Interviewer: The binder covers a largely hydrophobic surface on a nuclear transport factor 2 family protein from Sphingomonadaceae, formed by helices, strands and the loops between them.

The target sequence is: MIEPEMESGIRRLLAHAGDCVWRKDLEGYGQCWASDGAWKLLGMTAHGREAIKAMWWQQMAPFDHVWHVAQNVNLAADGDEAIARLYLEETLQITGGGVAAVRGIYHDRYKREDGRWVFARRHFDLIYSGPADMSGRFFPAIDYGPGPADPDPARPATPSAAELFG

The starting binder is: SFIDENNPEILAIAFAGVIAGAIIAFSVFDDDDLKKLKNPEDLTEEDIDDFPFLTEEDKKIFKKHLKKIKKFLRKQRQ

A model of the two together, with the target as the first chain:
């Protein structure tokens, strides 16, 4: 059973992170992460807060606006820490261009650092990236099983390089 | 510029961020634009010059260190 303080703290963290994305608040976004946090996406892992900020900032560069919403947060306690599987929805205004949509799945680990809940590790699987009218194609599905899974650093990125560039 | 060109890991991961953003942005373009995206390990200086979403300062930094960037990204994928 998850304690109310843990659940509330983590839900506030997720909401705050999305607000930092909308406001392009680099320092606020960085503070959502543990000092030794790790963010894996698309076969690449940023280790530590400074690397995470660098990866995120460059990732944001093509977009005038990013609407970032974490939904269906399946949260479980793991001792003093917590894990989740959640479903990310983004709508992104491309500078000088059209509007993209992203759908993805985060497997997260959260911990306390200096009295605050922060992302210890996030593993992102990209499920859809394409036009906002959803005319694109979903990447192949993975059955992760019934509960949230620990973000395993050894698990291959999804999509693979062949699926992205092939 | 947030890029610390004296930290090879940060530099390579910043470039990974560029590629991740480009994947999303180019996914709404036609198929010919999507073909310009390459595995980061195969990118050239010309490819970097053609990125529409990089500042000229960042293009200079990435081109200067392209071999180091590719080496670190290969190591990440092993």
């Amino acid at each position: 059973m998850i304690e109310p303080e843990m659940e509330s703290g983590i839900r506030r963290l997720l909401a705050h992170a999305g607000d930092c994305v909308w406001r392009k608040d680099l320092e606020g976004y960085g503070q959502c992460w543990a000092s030794d946090g790790a963010w894996k996406l698309l076969g690449m892992t940023a280790h530590g807060r400074e690397a995470i900020k660098a990866m995120w900032w460059q990732q944001m560069a093509p977009f005038d606006h990013v609407w970032h919403v974490a939904q269906n947060v399946n949260l479980a306690a793991d001792g003093d820490e917590a894990i989740a599987r959640l479903y990310l929805e983004e709508t992104l205004q491309i500078t000088g261009g059209g509007v993209a949509a992203v759908r993805g799945i985060y497997h997260d680990r959260y911990k306390r650092e200096d009295g605050r809940w922060v992302f210890a590790r996030r593993h992102f699987d990209l499920i859809y990236s394409g036009p906002a009218d959803m005319s694109g194609r979903f990447f192949p599905a993975i059955d992760y099983g019934p509960g949230p899974a620990d973000p395993d650093p050894a698990r291959p990125a999804t999509p693979s390089a062949a699926e992205l560039f092939g | 510029s947030f890029i610390d060109e004296n930290n090879p890991e940060i530099l390579a991961i910043a470039f990974a961020g560029v590629i991740a953003g480009a994947i999303i942005a180019f996914s709404v373009f036609d198929d010919d634009d999507l073909k310009k995206l390459k595995n980061p390990e195969d990118l050239t200086e010309e490819d970097i010059d053609d990125f529409p979403f990089l500042t000229e300062e960042d293009k200079k930094i990435f081109k200067k260190h392209l071999k180091k960037i590719k080496k670190f990204l290969r190591k990440q994928r092993q």

How does it sit?

Designer: Its first helix lies across that surface, from the target's Ala51 and Met55 to Phe63 and Ile94, and hydrogen-bonds to target Ser129 and Gly130. All structures and outcomes here are computed, and none is measured in an assay. Each round swaps binder residues in the template, meaning the best design so far, and is compared with it.

Interviewer: What does F2Y+G17S do?

Designer: It comes out behind in the prediction. In the binder's opening loop, Tyr2 keeps target Leu26 but trades Lys53 and Ala54 for Trp57. In the first helix, Ser17 presses on target Met55 and Gln58, which glycine only grazes, and binder Asp58 loses its hydrogen bond to that glutamine. The added hydroxyls may be costly to bury without partners.

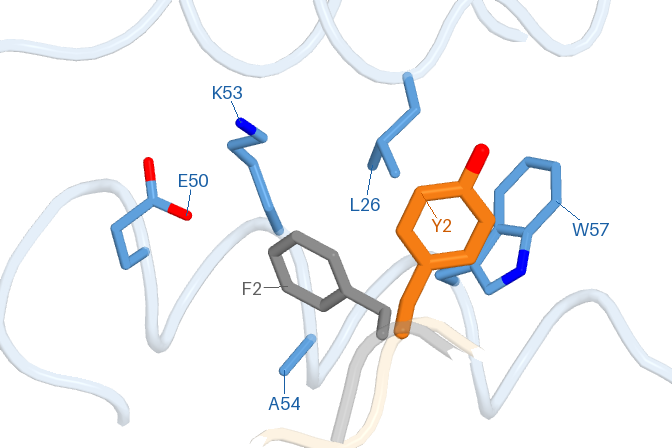
F2Y beside target Leu26, Lys53, Ala54 and Trp57, with the old side chain gray, the new one orange and the target's residues blue. The close-ups each come from a single predicted structure, whose polar contacts are dashed; only those that persist from model to model count as bonds in the text.

Interviewer: And E9L+I23V, both in the first helix?

Designer: A predicted loss. Leu9 finds no lasting partner, where glutamate brushes target His47. Val23, a carbon shorter than isoleucine, holds target Phe165 but lets go of Leu164, so lost reach may contribute.

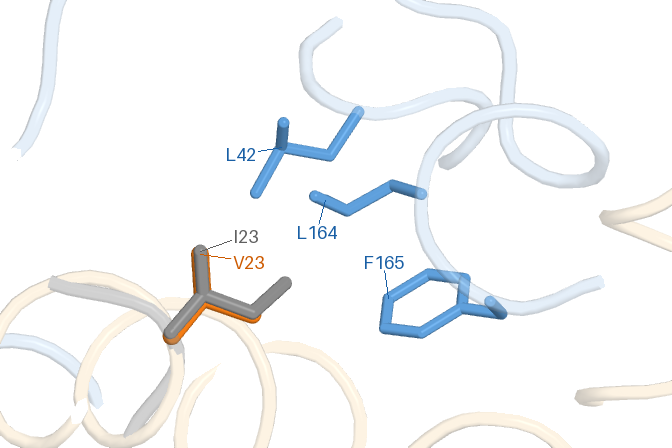
I23V near target Leu42, Leu164 and Phe165.

Interviewer: How does I19H+A20M fare?

Designer: It comes out ahead in the prediction and becomes the template. Binder Ala20 touches only target Gln59, while Met20 also reaches Leu41, Leu42, Met44 and Met55. A long, flexible, nonpolar chain plausibly fills space that alanine leaves empty. His19 also settles against target Phe165, which isoleucine hardly meets, so the credit can't be divided.

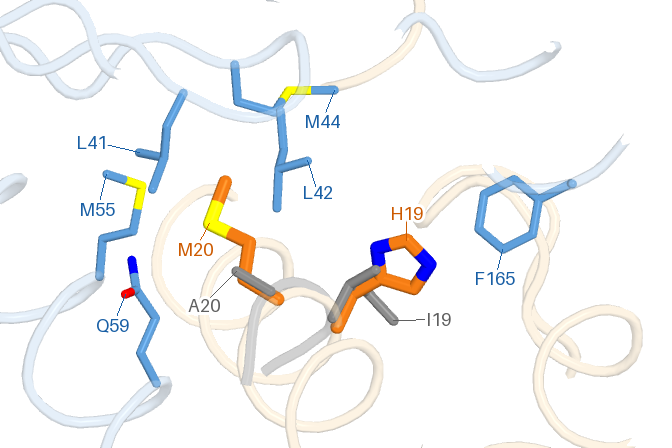
A20M and I19H with target Leu41, Leu42, Met44, Met55, Gln59 and Phe165.

Interviewer: What about A14I+K35F?

Designer: The predicted loss is large. Ile14 leans on target Gln58, where alanine makes only light contact, and Phe35 in the second helix loses lysine's faint touch on target Phe165. Binder Met20 slips off target Met44 and Met55, and binder Ile10 off Glu50. Extra bulk at 14 may be nudging the helix out of place.

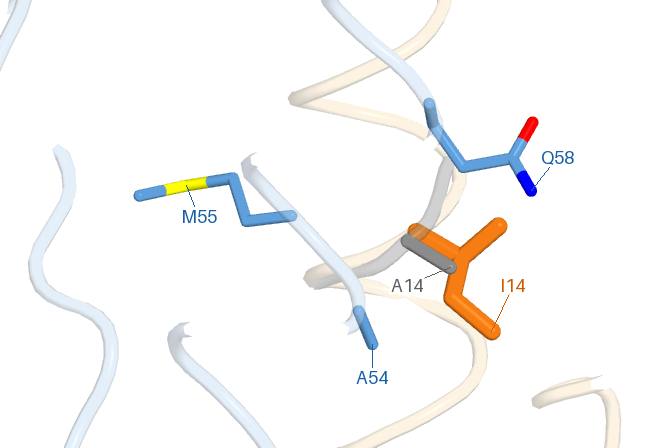
A14I next to target Ala54, Met55 and Gln58.

Interviewer: Where does I13V+A16L+A25L land?

Designer: It gives a predicted gain, and all three swaps enter the template. Val13 keeps isoleucine's target partners, Ala46, Ala51 and Met55. Leu16 nestles among target Leu41, Leu42, Met44 and Met55, where alanine scarcely reaches Met44. Binder Met20 cedes those methionines and picks up target Leu126, while Leu25 moves from target Pro62 and Phe63 to Ile94. Fuller hydrophobic packing is a likely reason, though no swap is isolated.

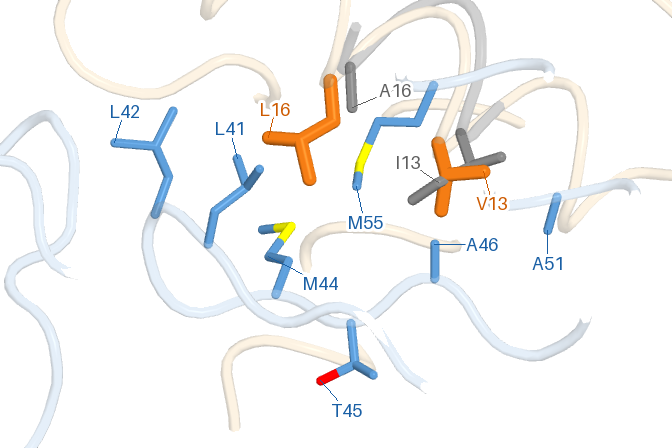
I13V and A16L among target Leu41, Leu42, Met44, Ala46, Ala51 and Met55.

Interviewer: What happens with E41L+F53L, in the binder's loops?

Designer: It falls far behind in the prediction. Binder Leu41 loses glutamate's slight contact with target Met44. Leu53 keeps target Pro62 but exchanges Ala61 for Thr95, and binder Phe29 leaves target Ile94. An aromatic ring may suit the proline better, but these modest shifts don't fully explain the drop.

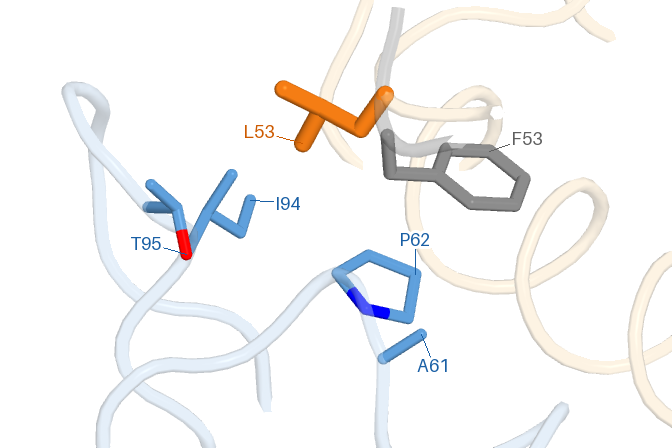
F53L by target Ala61, Pro62, Ile94 and Thr95.

Interviewer: And L16V+L25A+K38L?

Designer: That brings a large predicted loss. Val16 no longer reaches target Leu41, and Ala25 returns to Pro62 and Phe63, giving up Ile94. Binder position 38 stays clear of the target as either lysine or leucine. New contacts elsewhere don't compensate, which suggests that the leucines at 16 and 25 supply useful reach.

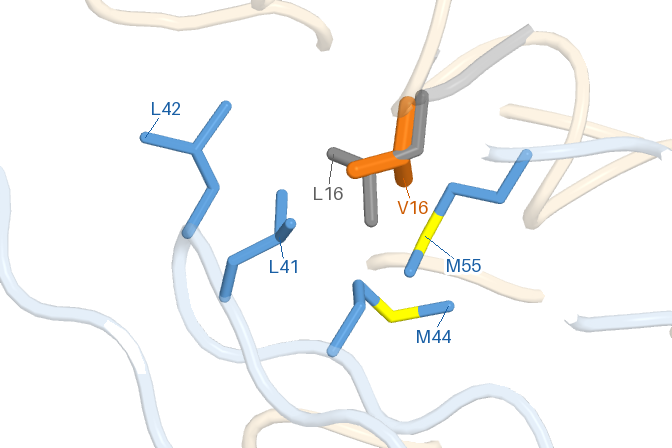
L16V facing target Leu41, Leu42, Met44 and Met55.

Interviewer: What comes of G17R+G21A+L34F?

Designer: It finishes far behind in the prediction, with no reliable placement on the target. In the template, the glycines skim target Met55, Gln58, Gln59, Pro62 and Phe63, and binder Leu34 rests on target Phe165. Larger side chains may not fit so close an approach, but there are no trustworthy new contacts to confirm that.

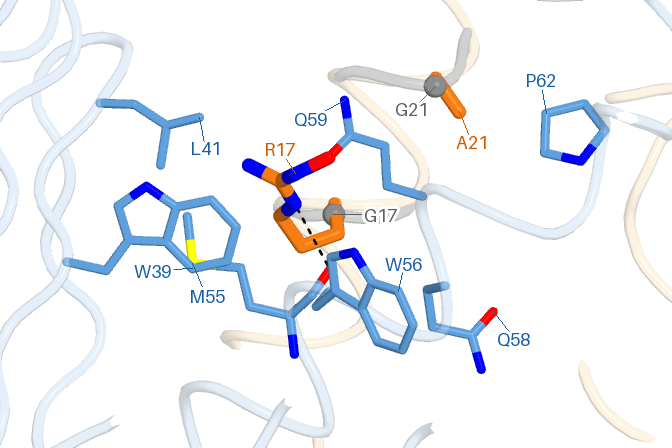
G17R and G21A near target Met55, Gln58, Gln59 and Pro62.

Interviewer: How about F2L+L16Y+F62I?

Designer: The result is a predicted loss. Tyr16 gains a hydrogen bond to the backbone of target Leu42 but loses Met55, so its flat ring may fit that hollow less well than leucine. Leu2 keeps target Leu26 and Trp57 and adds Ala54. Ile62, in the fourth helix, loses a marginal contact with target Gln58.

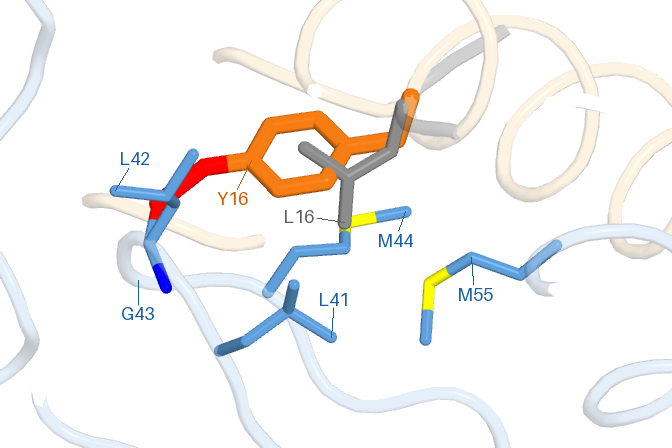
L16Y with target Leu41, Leu42, Met44 and Met55.

Interviewer: What does I24M+L25A do?

Designer: It comes out well behind, a large predicted loss. Met24 keeps target Phe63 and Val102 and adds Leu92, and hydrogen bonds appear elsewhere. But Ala25 again trades target Ile94 for Pro62 and Phe63, and binder Val28 loses Ile94 too. Both rounds with L25A fare badly, hinting that covering Ile94 matters, though other swaps accompany it each time.

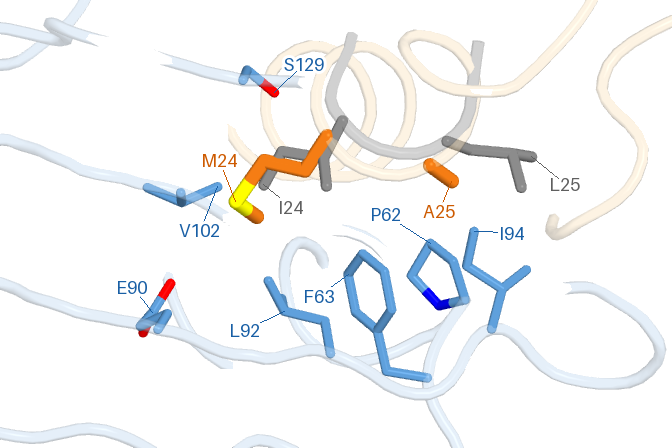
I24M and L25A among target Pro62, Phe63, Leu92, Ile94 and Val102.

Interviewer: And V28W+F62R?

Designer: The predicted loss is large, and the binder's position becomes uncertain. In the template, Val28 tucks against target Ile94, Ala100 and Gly130, a site that may be too tight for tryptophan. Binder Phe62 only brushes target Gln58, though arginine there could disturb the binder's own fold.

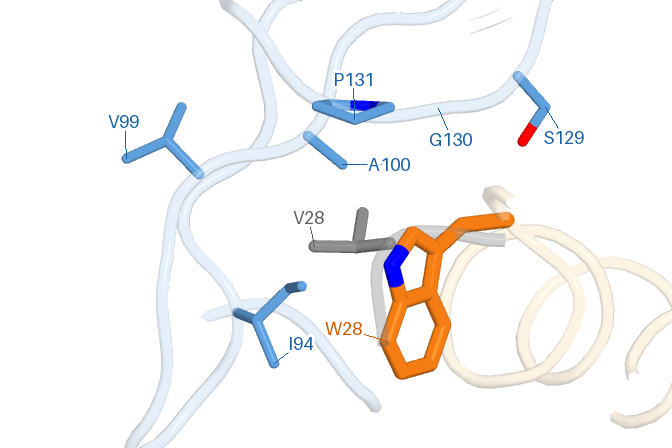
V28W beside target Ile94, Ala100, Gly130 and Pro131.

Interviewer: What about V13I+I23L+Q76K?

Designer: It draws about level in the prediction, so the template stays. Ile13 has the same partners as valine. Leu23 keeps target Phe165 but drops Leu42. In the fourth helix, Lys76 loses glutamine's hydrogen bond to the backbone of target Thr45 and only grazes Met44. These positions seem tolerant, unless opposing effects cancel.

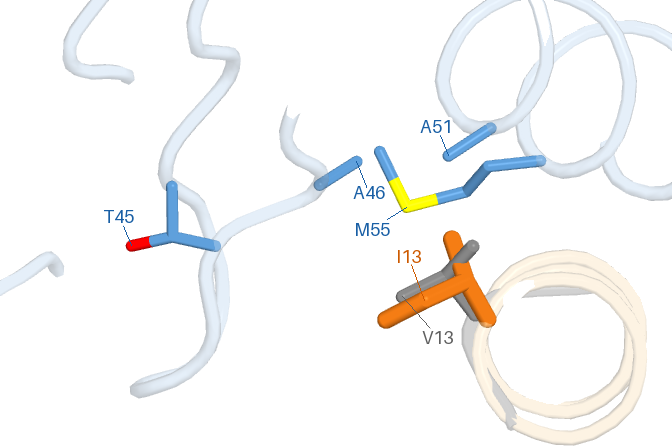
V13I against target Thr45, Ala46, Ala51 and Met55.

Interviewer: How does A14V+K35D+L73F turn out?

Designer: It comes out behind in the prediction. Val14 adds target Gln58 to alanine's contact with Ala54, Asp35 loses a faint touch on target Phe165, and Phe73 meets target Met44 just as leucine does. Binder Ile10, Val13 and Ile23 lose target Glu50, Met55 and Phe165 respectively, again suggesting that bulk at 14 shifts the helix.

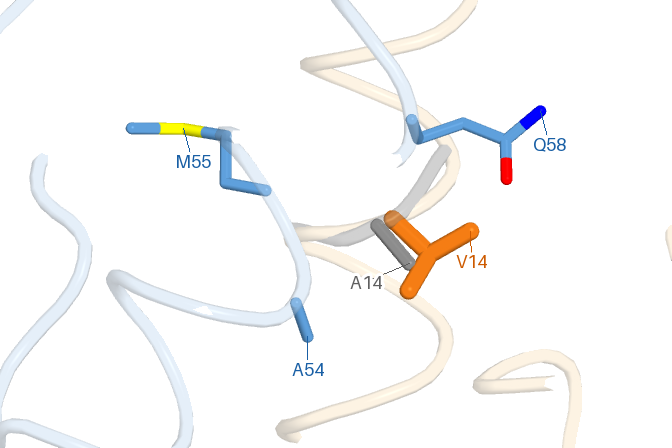
A14V close to target Ala54, Met55 and Gln58.

Interviewer: And L34F+D58S+L73D?

Designer: A large predicted loss, with no dependable binding arrangement. Binder Asp58 has little contact to lose, but Asp73 puts a charge where leucine lies against target Met44. Phe34 replaces the leucine on target Phe165, as in the earlier round where the placement dissolves. Either could be responsible.

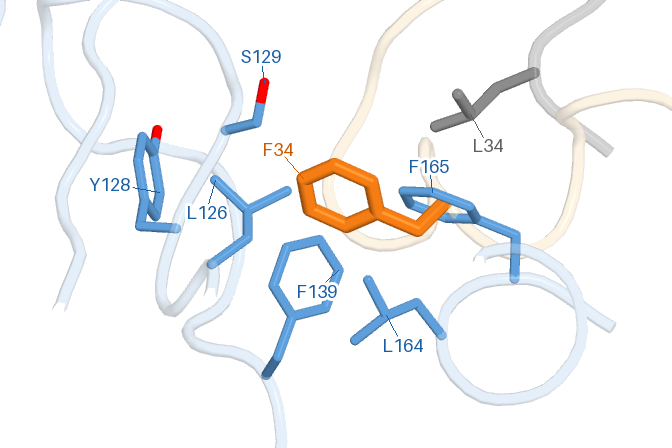
L34F, with the variant laid onto the earlier design's pose, near target Tyr128, Phe139, Leu164 and Phe165.

Interviewer: What does F2V+S27L+L34Y give?

Designer: It trails the template in the prediction. Binder Ser27 hydrogen-bonds to target Ser129 and to the backbone of Ser129 and Gly130. Leucine still touches Ser129 but has no hydroxyl to make those bonds, a plausible cost. Tyr34 loses target Phe165, and Val2 exchanges target Leu26 for Ala54.

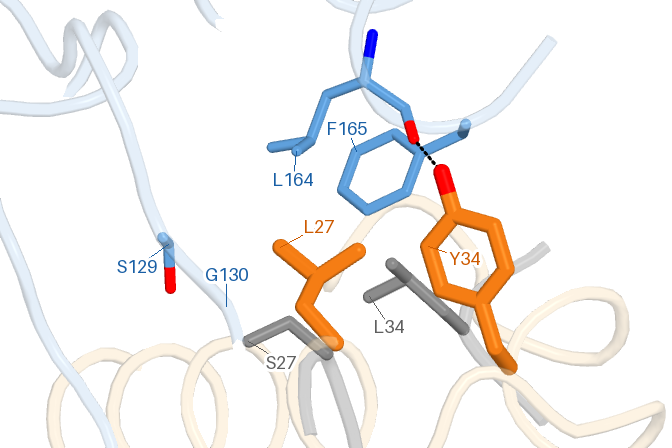
S27L and L34Y with target Ser129, Gly130, Leu164 and Phe165.

Interviewer: And A14F+S27R+Q76F?

Designer: It ends up far behind in the prediction. Phe14 moves from target Ala54 to Gln58. Arg27 keeps a bond to the backbone of target Ser129 and reaches Phe139, but loses serine's other hydrogen bonds. Phe76 bonds to target Thr45 backbone to backbone, without glutamine's packing on Met44 and Thr45. Binder Val13, Met20 and Leu73 also shed contacts, so the bigger side chains may be unseating the interface.

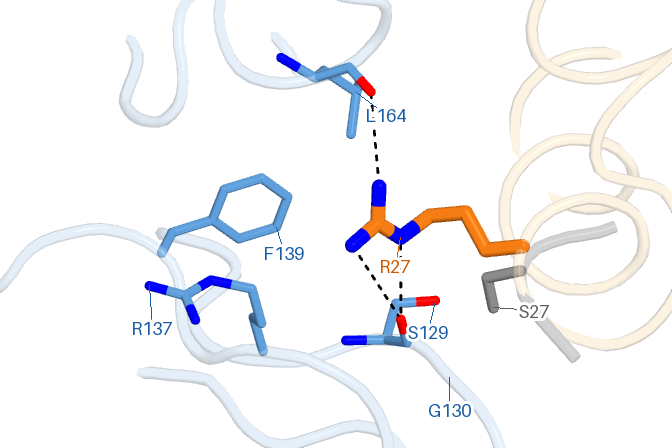
S27R near target Ser129, Gly130, Arg137 and Phe139.

Interviewer: Which design is best overall?

Designer: The one carrying I19H+A20M and I13V+A16L+A25L. It comes out ahead of the start in the prediction, with a confidently modelled interface.

Its sequence is: SFIDENNPEILAVAFLGVHMGAIILFSVFDDDDLKKLKNPEDLTEEDIDDFPFLTEEDKKIFKKHLKKIKKFLRKQRQ

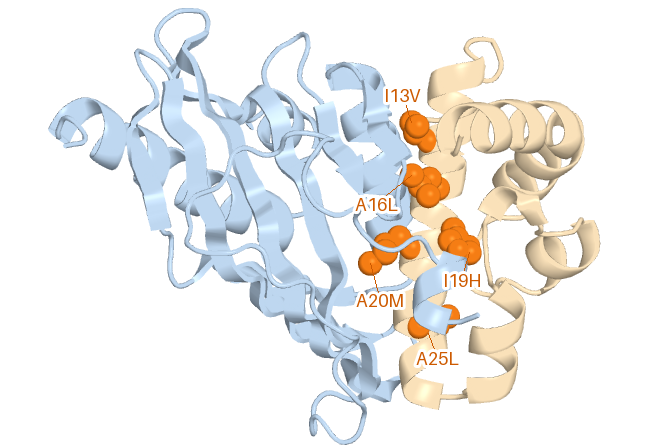
The whole final complex, with the target pale blue, the binder pale orange and the side chains that differ from the start as orange spheres.

Interviewer: So what does this target want from a binder?

Designer: The predictions favor a helix with nonpolar side chains sized to each site, although the swaps come in groups and single preferences are inferred. Binder Leu16 and Met20 fill the patch around target Leu41, Leu42, Met44 and Met55. Ile24 covers target Phe63 and Val102, while Leu25 and a compact Val28 cover target Ile94. Valine or isoleucine serves at 13, and isoleucine or leucine at 23. Ser27 supplies hydrogen bonds to target Ser129 and Gly130. Beyond that helix, the predictions favor Phe2 on target Leu26 and Trp57, Leu34 on Phe165, Phe53 on Pro62 and Leu73 on Met44.

They favor keeping binder positions 14, 17 and 21 small. They disfavor shrinking 16 or 25, aromatic rings at 16, 28 or 34, a charge at 73 and replacing Ser27. New hydrophobic residues that find no target partner appear only in rounds with a predicted loss.